The target is an AAA domain-containing protein from Micrococcales.

Target sequence: MNEPRQPDGALILISAPPGTGKSTVLPHMISLARGRAVVADIDEVLEHGTLLGVKVADRSAAAIWPAYDRLWERITSFVTRSGFDMVLFAQVLDKHPAPGAGTVIGWEIDDDVRDIRLQNRQESKATIADARLDAIALRKLLPRSSIIYTSRAETPERCADALWRAVEPHLQSK

Starting nanobody, numbered sequentially along the chain: QVQLVESGGGLVQAEGSLRLSCLVSGDISKYNRLGWYRQAPGKQREFVARIFSNDVTIYADSVRGRFTISKDNSKKTLYLQMGSLQPEDTAVYYCRLRYRPSYWGQGTQVTVSS

All structures and changes in binding here come from prediction, not measurement.

## Mutant 1

What follows from changing the binder's asparagine 32 to glutamine, phenylalanine 52 to lysine, serine 53 to threonine and tyrosine 103 to phenylalanine? On the target, Asn32 bonds backbone to backbone with Asp94, Phe52 lies against Ala137, Lys140 and Leu141, Ser53 grazes His96, and Tyr103 hydrogen-bonds to Ala62's backbone.

Predicted affinity is far lower, and no reliable pose emerges. Lysine may suit Phe52's largely nonpolar patch poorly. The starting design remains the template.

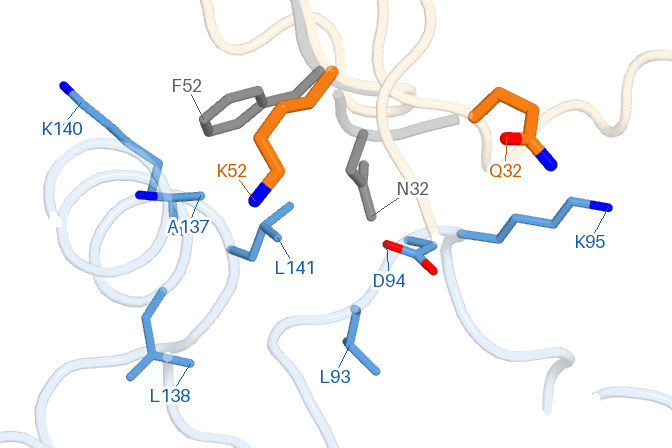
Edits to Gln32 and Lys52 near target Asp94 and Leu141, overlaid on the earlier pose, with old side chains gray, new ones orange and target residues blue. These views use one predicted model apiece and draw its polar contacts as dashes; a bond that most other predictions lack is treated as absent in the text.

## Mutant 2

How do arginine 100 to threonine and proline 101 to phenylalanine fare? In CDR3, Arg100 forms salt bridges with target Asp69 and Asp94, while Pro101 rests on target Ala61, Ala62 and Trp65.

This mutant is far inferior by the score and cannot be placed confidently. Removing a positive charge between two acids is a plausible cause.

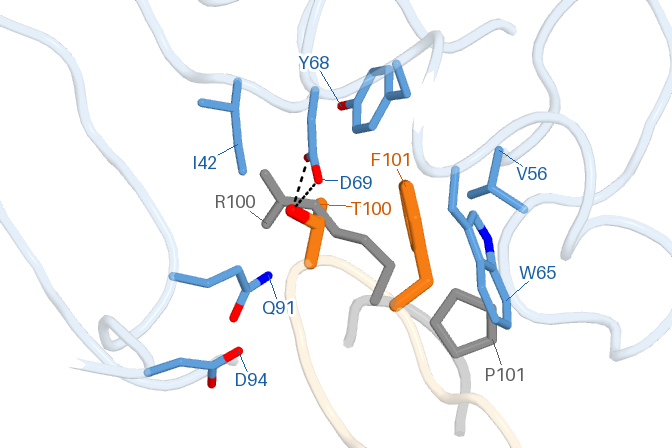
Edits to Thr100 and Phe101 near target Trp65, Asp69 and Asp94.

## Mutant 3

What about lysine 30 to glutamine with phenylalanine 52 to tyrosine? Lys30, in CDR1, contacts target Lys95 and His96; Phe52, in CDR2, covers the patch around target Ala137.

Predicted affinity is much higher, making this the template. Tyr52 still meets target Ala137 and adds hydrogen bonds to Asp134 and Leu133's backbone, while Gln30 only brushes target Lys95. The added hydroxyl probably helps, as may separating two lysines.

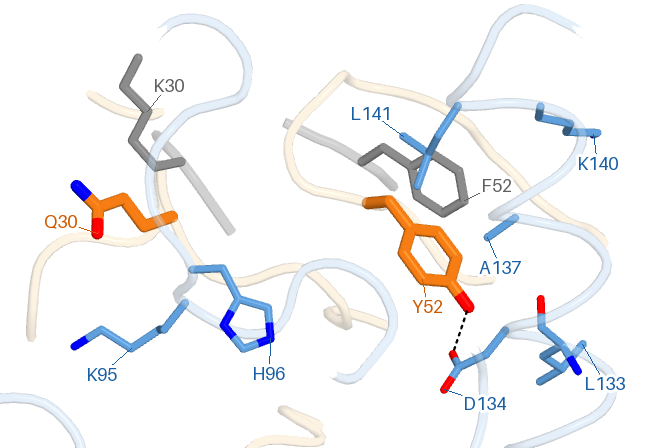
Edits to Tyr52 and Gln30 near target Asp134, Ala137 and Lys95.

## Mutant 4

Does it pay to change asparagine 54 to tyrosine, tyrosine 99 to phenylalanine, arginine 100 to aspartate and tyrosine 103 to arginine? On the target, Asn54 touches Leu141, Tyr99 hydrogen-bonds to Asp69, Arg100 bridges Asp69 and Asp94, and Tyr103 skims Arg59.

The mutant is inferior by the score. The binder shifts, bringing Asp100 to target Arg59 and Phe99 to target Ala126. The acidic patch probably repels the reversed charge.

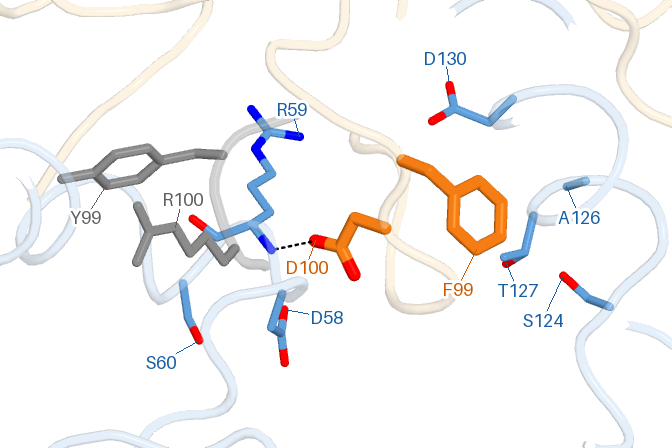
Edits to Asp100 and Phe99 near target Arg59 and Ala126, with the old binder overlaid on the new pose.

## Mutant 5

Where do tyrosine 31 to asparagine and proline 101 to threonine lead? Tyr31 has no lasting partner, and Pro101 sits against target Asp58 and Arg59.

Predicted affinity is higher, and both edits are kept. Asn31 hydrogen-bonds to the backbone of target Asp94, Thr101 stays on Arg59, and Arg100 gains target Asp43. Either new polar contact could account for the gain.

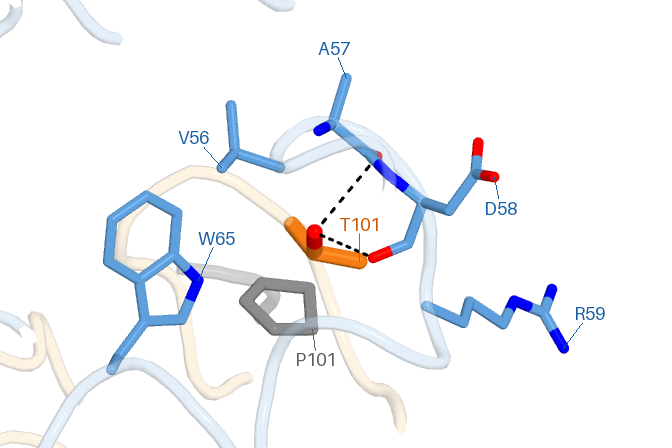
The edit to Thr101 beside target Asp58 and Arg59.

## Mutant 6

What comes of asparagine 31 to aspartate, arginine 50 to leucine, arginine 100 to glutamine and tyrosine 103 to histidine? On the target, Asn31 bonds to Asp94's backbone, Arg50 pairs with Asp130 and Asp134, Arg100 pairs with Asp43, and Tyr103 holds Arg59.

Predicted affinity is far lower. His103 preserves its contacts, but both arginines' salt bridges vanish and Asp31 faces target Asp94. A more negative binder likely suits this acidic surface badly.

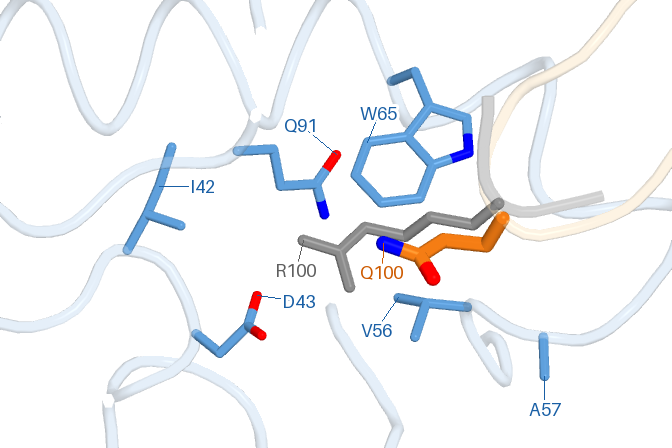
The edit to Gln100 near target Asp43 and Trp65.

## Mutant 7

How does the template take arginine 33 to proline, tyrosine 52 to glutamate, arginine 98 to glycine and threonine 101 to glutamine? Arg33 and Tyr52 engage target Asp134, Arg98 pairs with target Asp130, and Thr101 touches target Arg59.

By the score the result is far inferior, with no dependable pose. Dropping two arginines and adding an acid probably spoils the charge match.

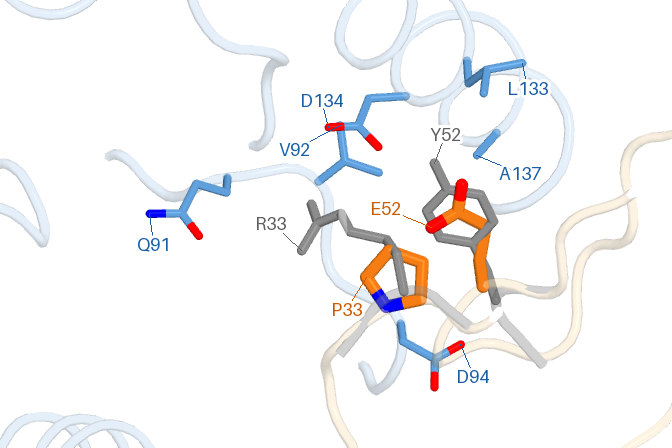
Edits to Glu52 and Pro33 near target Val92 and Asp134, overlaid on the earlier pose.

## Mutant 8

What do serine 29 to phenylalanine and threonine 101 to serine do? Ser29 touches target Trp65 and hydrogen-bonds to Asp69; Thr101 leans on target Arg59.

Predicted affinity is lower. Phe29 finds no stable partner, and Ser101 moves to target Ala57. The loss may reflect phenylalanine's inability to replace serine's hydrogen bond.

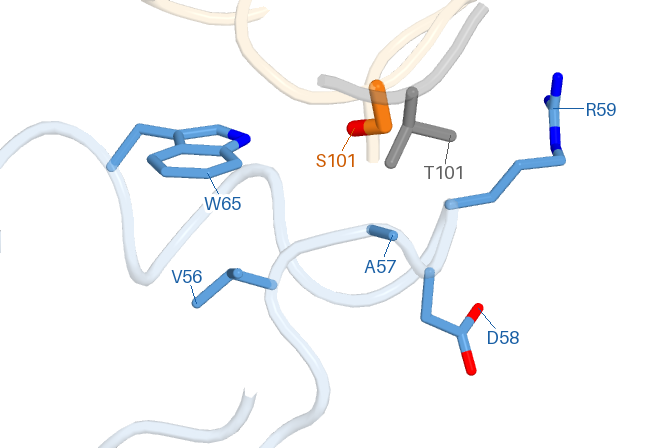
The edit to Ser101 near target Ala57 and Arg59.

## Mutant 9

What if asparagine 31 goes to serine, serine 53 to glutamine, threonine 57 to glycine and tyrosine 99 to phenylalanine? Asn31 and Ser53 hydrogen-bond with target Asp94, Thr57's backbone bonds to target Lys140, and Tyr99 lies on target Trp65.

The mutant is far inferior by the score. Its pose is too uncertain for contacts to explain why.

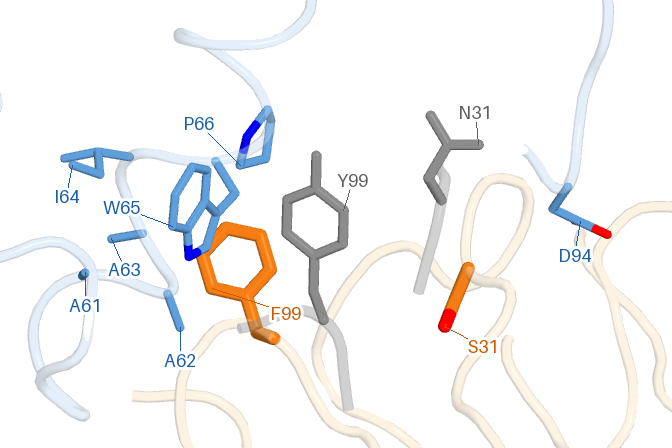
Edits to Phe99 and Ser31 near target Trp65 and Asp94, overlaid on the earlier pose.

## Mutant 10

How do arginine 50 to lysine and tyrosine 103 to histidine compare? Arg50 bridges target Asp130 and Asp134, and Tyr103 touches target Ala62 and bonds to Arg59's backbone.

Predicted affinity is lower. Lys50 reaches only Asp134, and His103 lets go of Arg59. Either loss might matter, and the template stands.

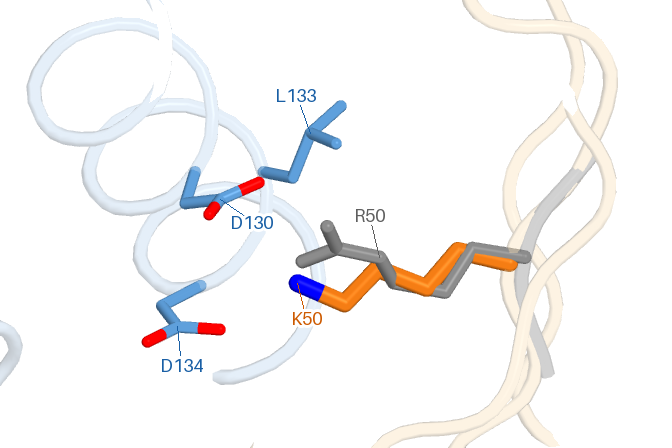
The edit to Lys50 near target Asp130, Leu133 and Asp134.

## Mutant 11

What happens with serine 29 to histidine and glutamine 30 to lysine? Ser29 contacts target Trp65 and Asp69, while Gln30 barely reaches the target.

This pair is superior by the score and joins the template. His29 keeps the hydrogen bond to Asp69 and packs against both residues, suggesting that a polar ring fits here. Lys30 makes no consistent contact, though its charge may help.

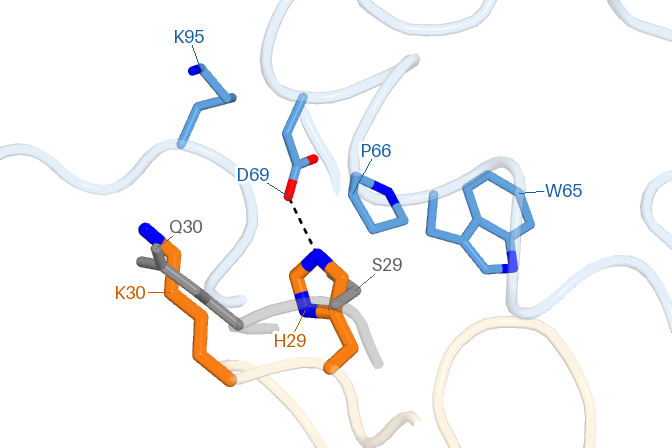
Edits to His29 and Lys30 near target Trp65, Asp69 and Lys95.

## Mutant 12

What is the effect of tyrosine 52 to lysine and asparagine 54 to leucine? Tyr52 nestles among target Leu93, Asp134 and Ala137, hydrogen-bonding to Asp134, while Asn54 grazes target Leu141.

Predicted affinity is much lower, and no convincing pose forms. Lysine could pair with an acid, but probably cannot replace the ring's packing.

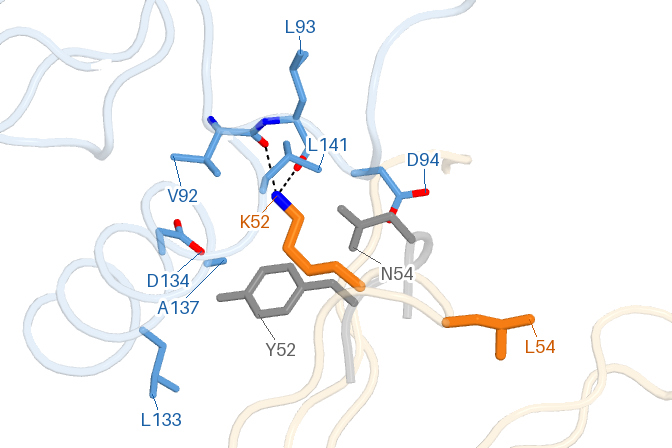
Edits to Lys52 and Leu54 near target Leu93, Asp134 and Leu141, overlaid on the earlier pose.

## Mutant 13

And tyrosine 52 to asparagine with tyrosine 103 to leucine? Both rings combine packing with hydrogen bonding, Tyr52 at target Asp134 and Tyr103 at target Arg59.

The score rates this mutant inferior. Asn52 touches target Asp94 instead, and Leu103 scarcely meets Arg59. New salt bridges elsewhere apparently fail to compensate.

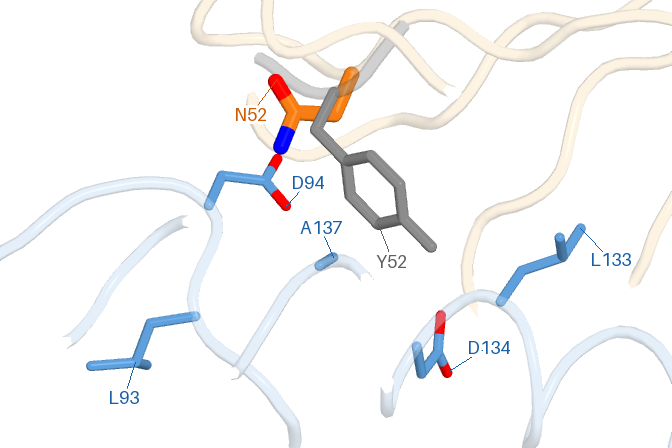
The edit to Asn52 near target Asp94 and Asp134.

## Mutant 14

What results from arginine 33 to threonine, arginine 50 to serine, serine 53 to threonine and threonine 101 to alanine? On the target, both arginines pair with Asp134, Arg50 also with Asp130, Ser53 brushes Leu93, and Thr101 touches Ala57.

Predicted affinity is higher, so all four edits carry forward. Thr33 and Tyr99 settle on target Leu93, Ala101 on target Ala57 and Asp58, and Arg98 takes over target Asp134. Ser50 and Thr53 make little contact. Perhaps the removed arginines were crowded and redundant, so Arg50's absence need not explain earlier losses.

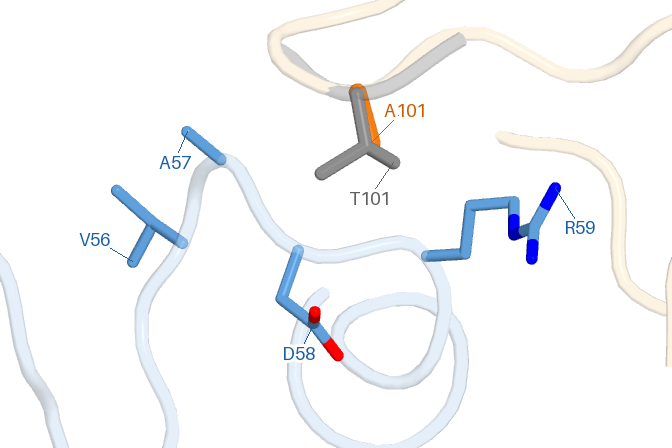
The edit to Ala101 beside target Ala57 and Asp58.

## Mutant 15

How about tyrosine 52 to leucine and arginine 100 to histidine? Tyr52 hydrogen-bonds to target Asp134, and Arg100 spans target Asp43 and Asp94.

This mutant is far inferior by the score, and its pose moves. Leu52 offers only packing, and His100 hydrogen-bonds to target Asp69. Mostly uncharged, histidine is likely a poor substitute for two salt bridges.

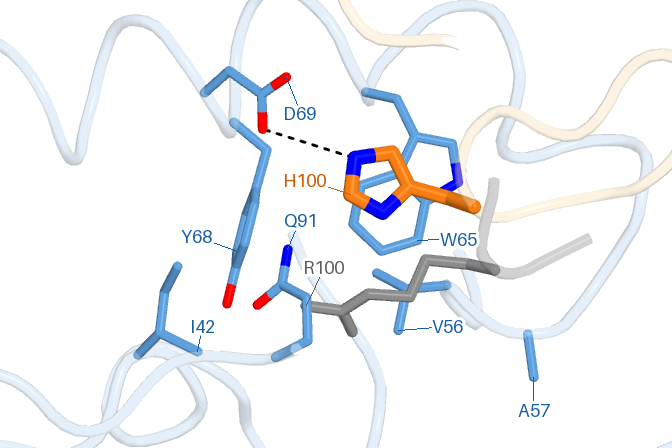
The edit to His100 near target Trp65 and Asp69.

## Mutant 16

What of asparagine 32 to tyrosine, valine 56 to isoleucine, arginine 100 to tyrosine and alanine 101 to glutamate? On the target, Asn32 skims Leu93, Val56 touches Lys140 and Leu141, Arg100 bridges Asp43 and Asp94, and Ala101 meets Ala57 and Asp58.

Predicted affinity is far lower. Tyr100 hydrogen-bonds to Asp43, Glu101 touches Ala57, and Thr33 leaves Leu93. Lost positive charge is again a likely contributor.

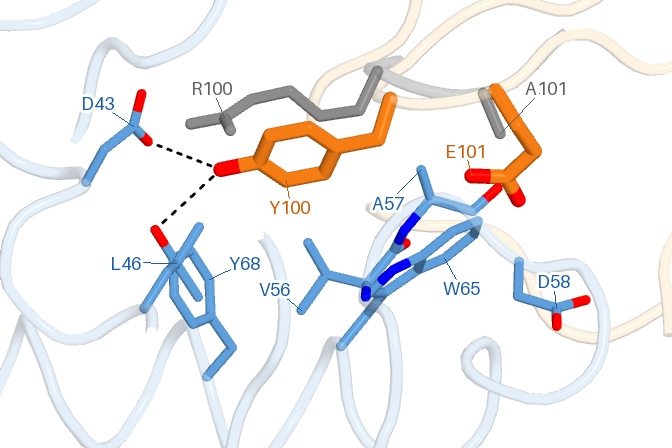
Edits to Tyr100 and Glu101 near target Asp43, Ala57 and Asp58.

## What the target wants

Mutant 14 is the best design, with a confidently modelled interface and predicted affinity far above the start: QVQLVESGGGLVQAEGSLRLSCLVSGDIHKNNTLGWYRQAPGKQREFVASIYTNDVTIYADSVRGRFTISKDNSKKTLYLQMGSLQPEDTAVYYCRLRYRASYWGQGTQVTVSS

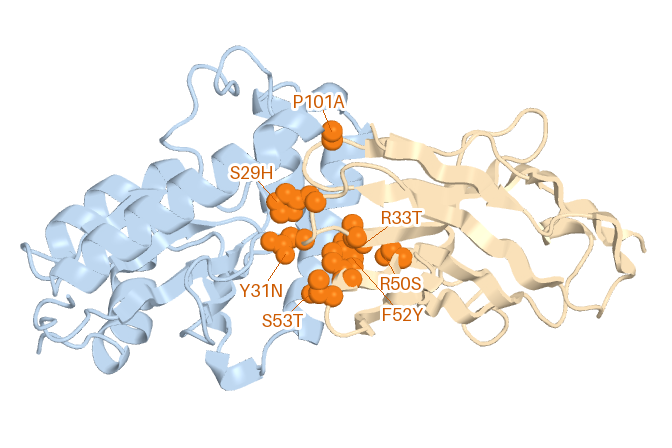
The final complex, with target pale blue, binder pale orange and changed side chains as orange spheres.

The predictions favor well-placed positive charges: binder Arg100 between target Asp43 and Asp94, and Arg96 and Arg98 at the acidic Asp130 and Asp134 patch. They favor tyrosine at 52, packing on target Leu93 and Ala137 while hydrogen-bonding to Asp134. Binder His29, Tyr99 and Tyr103 likewise combine rings with hydrogen bonds, around target Trp65, Asp69, Asp94 and Arg59. Compact residues appear to suit binder positions 31, 33 and 101, and Phe47, Val56 and Ile58 supply nonpolar contact along the target helix from Leu133 to Leu141.

The predictions disfavor adding acids, putting bulk at 101, or replacing Tyr52 or Arg100, whereas Arg33 and Arg50 appear dispensable together. Because every mutant combines edits, each preference remains an inference.